# Substitutions in a minibinder for a DUF1491 family protein

The target is a DUF1491 family protein from Alphaproteobacteria, possibly a single domain of it.

Target sequence: MSEARLKAEIWVKALMRRAWSQNVPALLMRRGEDSAGAVIIKMNGGPGSRTVIYARGLLADGRWGWRRASGKDALDDLEAHAYVERQVRFDSDLWVVEIEASDLTQFVDDPVEG

The site spans a helix carrying Arg17 and Trp20, a loop with Asn23 and Pro25, strands bearing Leu27 to Met29 and Glu98, and another helix with Asp77, Leu78 and His81. The binder has 63 residues, with two helices lying against this surface.

Starting binder: ELTDEEYLKIAKKVVKELKKRIKLYEKAPGKKGAKSLIKILKKNKKYIERRIKKQDFDDLPFN

Predicted complex (target, then binder):
């Protein structure tokens, strides 16, 4: 809901600024379509950590929010990159943001499953 | 809220970590996906380095 009220570019900038304001690195891995491009978020906990990939979708409890998209609990860096490249081939409008943290709930307002 | 000085400190740290991450994958260039990931990481590193030099923090990479 809050994501749908802003243009995608503005929402992505706000997400990245929110992470940086908490001393958490955020990188733009891929620029998507400015107005309505969907967003994939890579949560990478840093060196030695594995990456969890989130996308918007229907959660188990019926709410619309952020769910794990990768099919495994966590991926190494290259596995995560390959997964994202596959998603972009199906939807070229996607934004991809990487946040160097483990807890997505600190950066988004919608429910998070996983 | 972070000041420009606080962003600068974080940005310098991020550049150092990106350099290490890029070097990791340059040592193993035959792994599938490493080349494209290196390219993305280098673009982010260059963008952040430019912002450090110009102290301009309001834009996204890949403009």
């Amino acid at each position: 809901m809050s994501e749908a009220r802003l243009k995608a570019e503005i929402w992505v900038k706000a997400l990245m600024r929110r992470a940086w304001s908490q001393n958490v690195p955020a990188l733009l891995m891929r620029r998507g379509e400015d107005s309505a491009g969907a967003v994939i978020i890579k949560m990478n906990g840093g060196p030695g950590s594995r990456t969890v990939i989130y996308a918007r979708g229907l959660l188990a409890d019926g709410r619309w929010g952020w769910r794990r998209a990768s099919g495994k609990d966590a991926l190494d860096d290259l596995e995560a990159h390959a997964y994202v490249e596959r998603q972009v081939r199906f939807d070229s409008d996607l934004w991809v943001v990487e946040i160097e943290a483990s807890d997505l709930t600190q950066f988004v307002d919608d429910p998070v499953e996983g | 809220e972070l000041t420009d000085e606080e962003y600068l400190k974080i940005a310098k740290k991020v550049v150092k970590e990106l350099k290490k991450r890029i070097k990791l994958y340059e040592k193993a260039p035959g792994k599938k996906g490493a080349k494209s990931l290196i390219k993305i990481l280098k673009k982010n590193k260059k963008y952040i380095e430019r912002r450090i030099k110009k102290q301009d923090f309001d834009d996204l990479p890949f403009n």

Structures and outcomes alike are computed, not measured, with each effect judged by comparing modelled interfaces. Every substitution is made in the binder and compared with the working design, the best so far.

## p.Tyr25Pro

Problem: What does p.Tyr25Pro do in helix 1?

Solution: It is computed to be strongly unfavorable. Tyr25 hydrogen-bonds to target Asp77 and rests against Asp77 and Leu78; with proline, no reliable binding arrangement emerges. Losing those contacts and distorting the helix could both contribute.

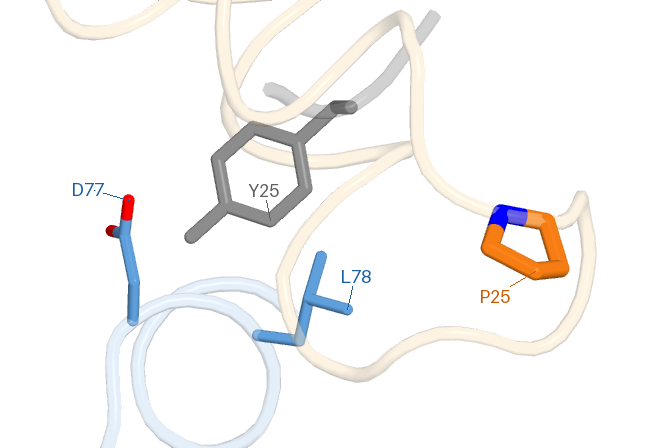
p.Tyr25Pro laid onto the earlier pose near Asp77 and Leu78, with the old side chain gray, the new one orange and target residues blue. Only one of the repeated predictions is pictured each time, with dashes for its possible hydrogen bonds; the description keeps to bonds found in a majority of the models.

## p.Asn63Gln

Problem: How does p.Asn63Gln fare at the C-terminus?

Solution: The change is computed to be favorable and enters the working design. Asn63 hydrogen-bonds to target Arg31, and Gln63 does so through a backbone contact. Binder Leu60 gains a backbone hydrogen bond to target Arg17, while binder Phe62 reaches target Glu9 and Val12. The longer amide may let the tail settle differently.

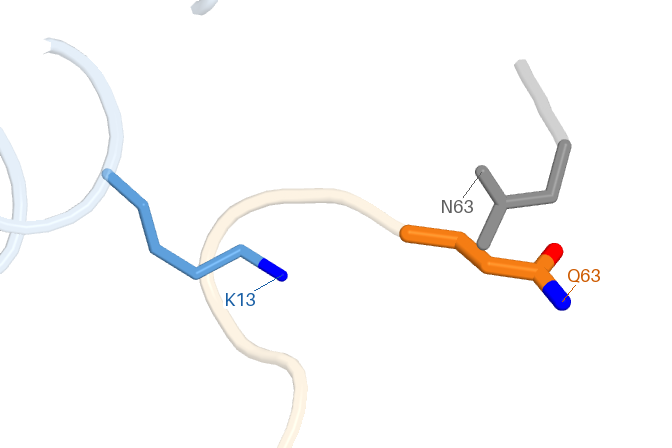
p.Asn63Gln near target Lys13, with the old binder laid onto the new pose.

## p.Ile40Leu

Problem: What follows from p.Ile40Leu in helix 2?

Solution: This design is computed to be unfavorable. Both isomers lie against target Met29, so the local contact does not explain the result. Elsewhere, binder Phe57 loses its backbone hydrogen bond to target Arg17, and binder Arg21 gains a salt bridge to target Glu100.

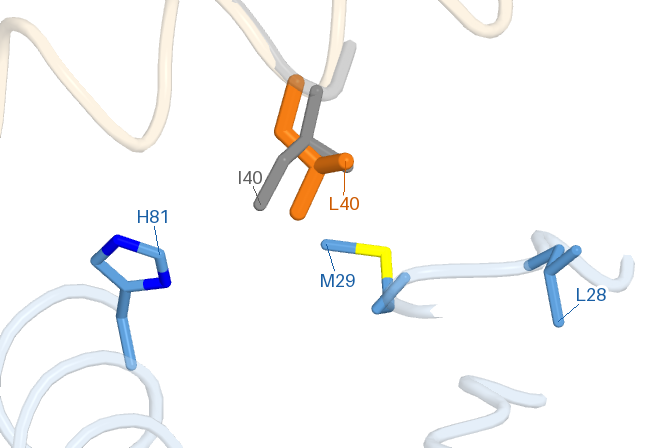
p.Ile40Leu beside target Leu28, Met29 and His81.

## p.Leu41Val

Problem: Does p.Leu41Val, a shortening in helix 2, matter?

Solution: Yes, it is computed to be unfavorable. Leu41 only grazes target Leu27 and Met29, and valine makes no lasting contact. Binder Arg21 trades target Asp77 for Glu100, and binder Tyr25 leaves target Leu78, suggesting that leucine helps position other interface residues.

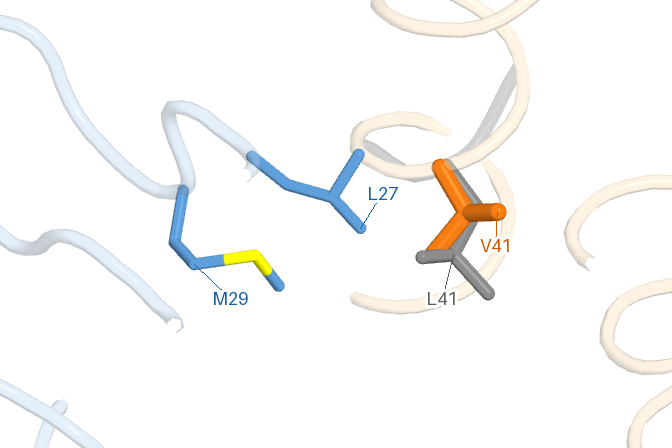
p.Leu41Val near target Leu27 and Met29.

## p.Asn44Phe

Problem: What happens when p.Asn44Phe puts a ring on helix 2?

Solution: The effect is computed to be strongly unfavorable. Asn44 touches target Leu27 and hydrogen-bonds to the backbone of Leu28. Phenylalanine contacts both but cannot make that bond, probably leaving a polar backbone group unsatisfied. Binder Phe57 and Leu60 also lose their backbone bonds to target Arg17, and added packing elsewhere does not compensate.

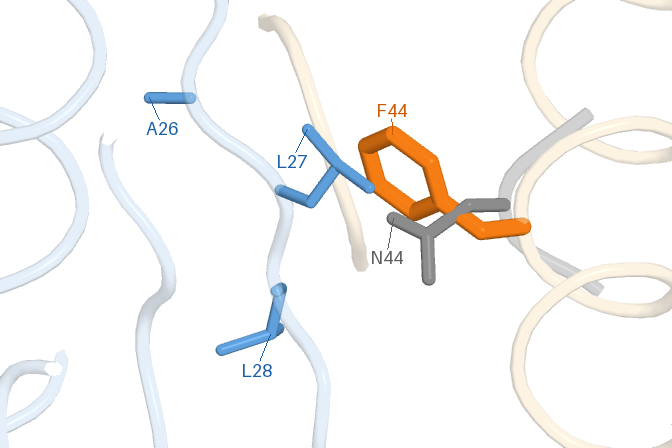
p.Asn44Phe beside target Ala26, Leu27 and Leu28.

## p.Glu1Ala

Problem: How does p.Glu1Ala at the N-terminus compare?

Solution: It is computed to be neutral, so the working design stands. Glu1 forms a salt bridge with target Arg17, whereas alanine has no stable partner. An ion pair at a flexible chain end probably contributes little.

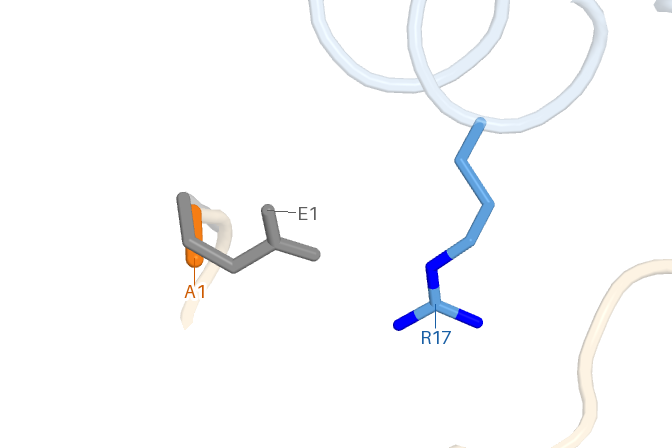
p.Glu1Ala near target Arg17.

## p.Leu37Arg

Problem: What comes of adding charge to helix 2 with p.Leu37Arg?

Solution: The substitution is computed to be strongly unfavorable. Leu37 rests on target His81. Arginine keeps that contact, reaches Leu78 and forms salt bridges with Asp77 and Glu98, but approaches the positive Lys42. Binder Arg21 exchanges target Asp77 for Glu100, and binder Ile48 leaves target Trp20. The new arginine seems to compete for a site Arg21 already serves.

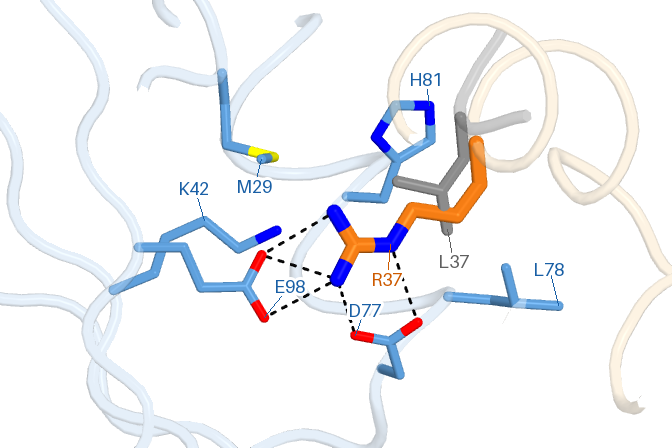
p.Leu37Arg among target Met29, Lys42, Asp77, Leu78, His81 and Glu98.

## p.Ile10Leu

Problem: What is the effect of p.Ile10Leu in helix 1?

Solution: It is computed to be favorable and joins Gln63 in the working design. Ile10 contacts target Trp20 and Asn23; leucine keeps both and adds Pro25. Branching farther from the backbone may fit this patch better, although binder Tyr7 and Leu60 lose hydrogen bonds to target Arg17.

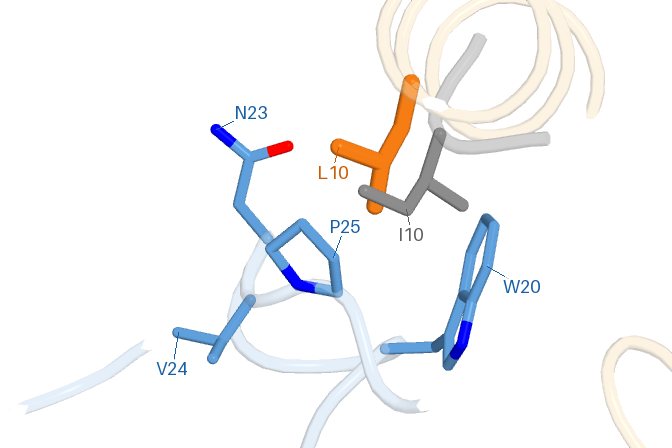
p.Ile10Leu beside target Trp20, Asn23, Val24 and Pro25.

## p.Phe62Pro

Problem: How does the tail respond to p.Phe62Pro?

Solution: This design is computed to be about equivalent and is not kept. Phe62 nestles among target Glu9, Val12, Lys13, Met16, Leu28 and Trp95, while proline merely brushes Lys13 and Leu28. The contacts do not explain why losing so much packing costs so little.

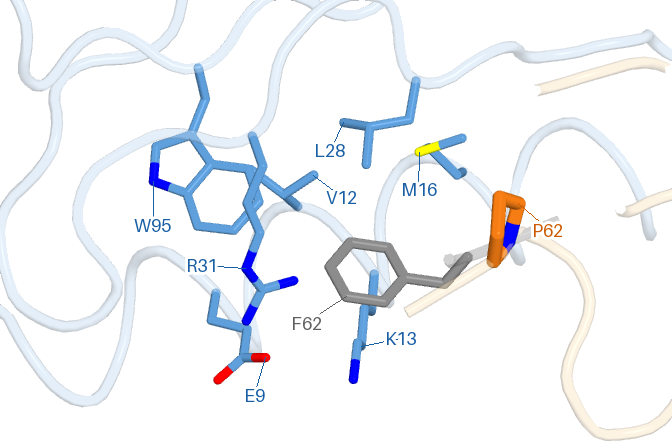
p.Phe62Pro with target Glu9, Val12, Lys13, Met16, Leu28, Arg31 and Trp95.

## p.Arg51Gln

Problem: What does removing a charge from helix 2 with p.Arg51Gln do?

Solution: The computed effect is neutral, and Arg51 stays. Neither side chain holds a target contact here, which may explain the tolerance. Binder Tyr7 regains its hydrogen bond to target Arg17 without evident benefit.

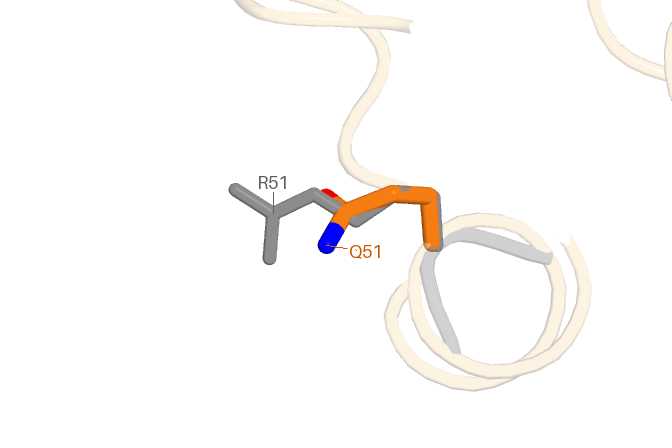
p.Arg51Gln, with no target residue close enough to draw.

## p.Ala11Gly

Problem: Does p.Ala11Gly in helix 1 make a difference?

Solution: Hardly any is computed, and alanine remains. Its methyl group sits against target Trp20, which glycine only skims. Neighboring binder residues probably cover the ring well enough.

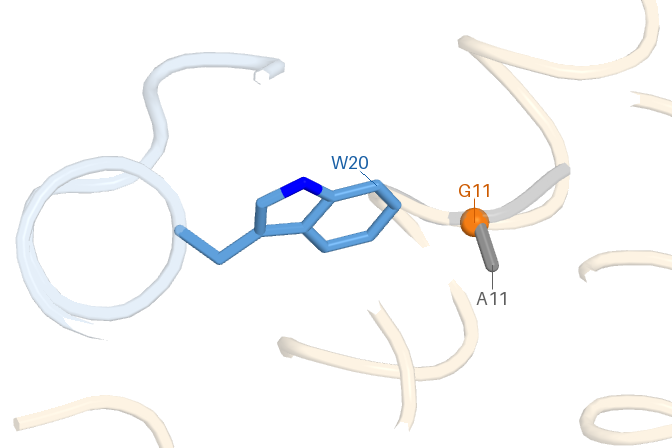
p.Ala11Gly beside target Trp20.

## p.Glu17Gln

Problem: What results from neutralizing helix 1's Glu17 with p.Glu17Gln?

Solution: The outcome is computed to be essentially unchanged, so glutamate stays. It lies near the like-charged target Glu100; glutamine lightly touches Glu100 and Pro25, and binder Leu60 recovers its backbone bond to target Arg17. Any repulsion is apparently mild.

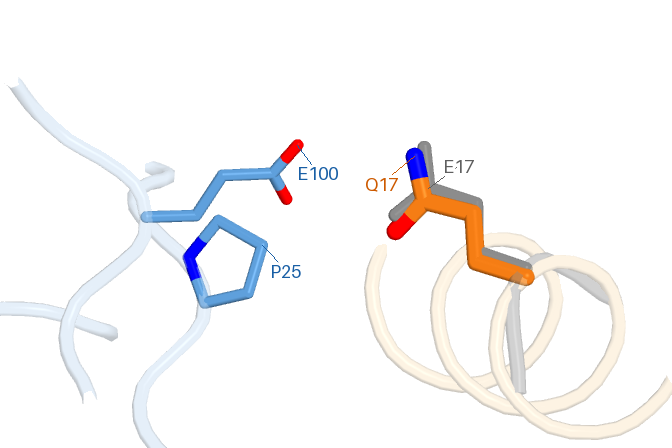
p.Glu17Gln near target Pro25 and Glu100.

## p.Asp59Asn

Problem: How does p.Asp59Asn fare in the tail?

Solution: It is computed to be neutral and is left out. Asp59 only grazes target Lys13 and Arg17, and asparagine only Arg17, so the charge probably does little here.

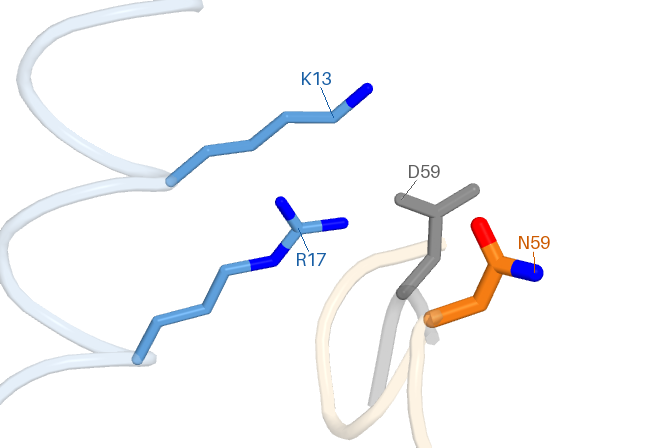
p.Asp59Asn near target Lys13 and Arg17.

## p.Glu1Asp

Problem: What does shortening the N-terminal acid with p.Glu1Asp do?

Solution: No appreciable change is computed, and Glu1 remains. In this working design, either acid just brushes target Ser21. Together with the alanine result, this suggests a permissive position.

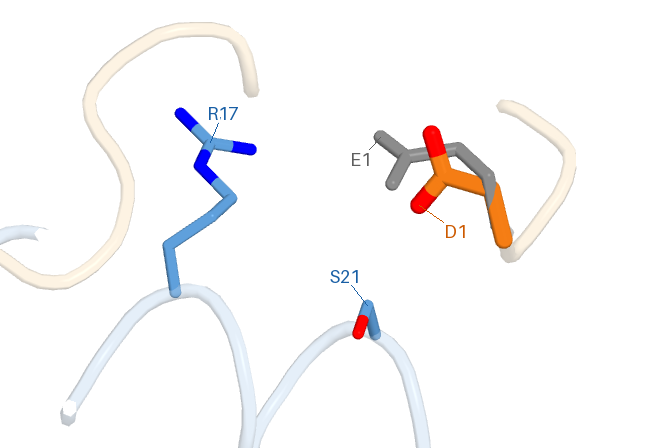
p.Glu1Asp near target Arg17 and Ser21.

## p.Pro61Phe

Problem: What follows when p.Pro61Phe enlarges a tail residue?

Solution: The design is computed to be comparable and is not adopted. Pro61 lies against target Met16 and Trp20. Phenylalanine adds Arg17, but binder Ala11 loses Trp20, so gain and loss may cancel.

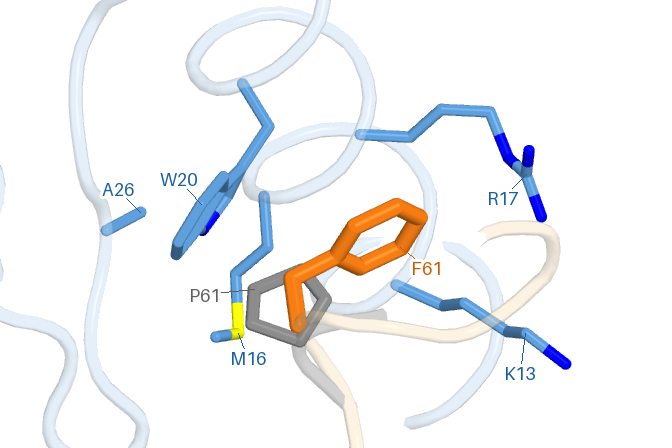
p.Pro61Phe among target Lys13, Met16, Arg17, Trp20 and Ala26.

## p.Tyr7Met

Problem: How does p.Tyr7Met in helix 1 compare?

Solution: It is computed to be neutral, and Tyr7 stays. Both side chains lean on target Trp20, suggesting that nonpolar bulk suffices without an aromatic ring.

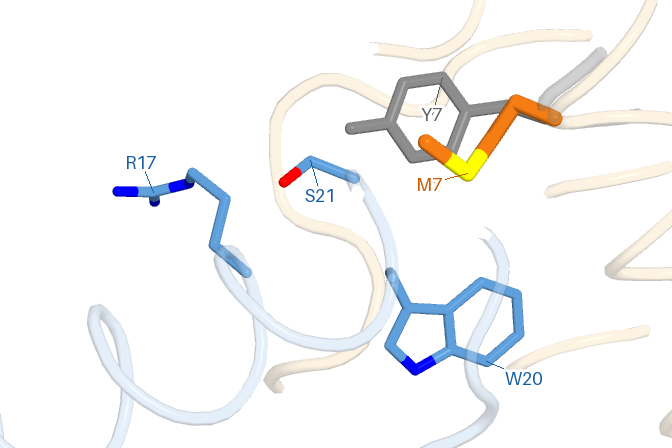
p.Tyr7Met beside target Arg17, Trp20 and Ser21.

## The resulting binder

The best design is p.Ile10Leu + p.Asn63Gln. It is computed to be favorable relative to the start, with a confidently predicted interface.

Final binder: ELTDEEYLKLAKKVVKELKKRIKLYEKAPGKKGAKSLIKILKKNKKYIERRIKKQDFDDLPFQ

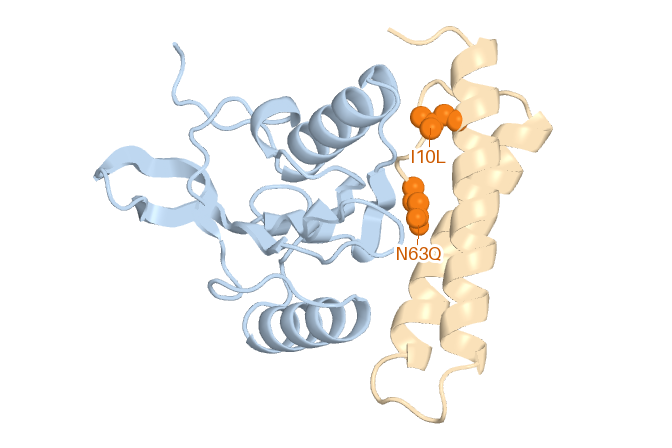
The final complex, with the target pale blue, the binder pale orange and the substituted side chains as orange spheres.

## What this target wants

The predictions favor nonpolar cover over target Trp20 and Pro25, with leucine preferred to isoleucine at binder position 10 and more latitude at positions 7 and 11. Binder Val14, Leu18 and Ile48 also line the interface, though they are untested.

Along the target strand, the predictions favor a small amide at binder position 44 that can bond to the Leu28 backbone, alongside Ile40 and Leu41. Around target Asp77, Leu78, His81 and Glu98, they favor keeping binder Tyr25, a nonpolar Leu37 and the salt bridges of Arg21, itself never substituted. In the tail, glutamine is preferred to asparagine at position 63, while positions 59, 61 and 62 tolerate the changes tried.

The substitutions most clearly to avoid are proline at binder position 25, arginine at 37 and phenylalanine at 44; even leucine at 40 and valine at 41 are disfavored. Extra contacts alone do not promise tighter predicted binding, especially when they displace existing polar ones.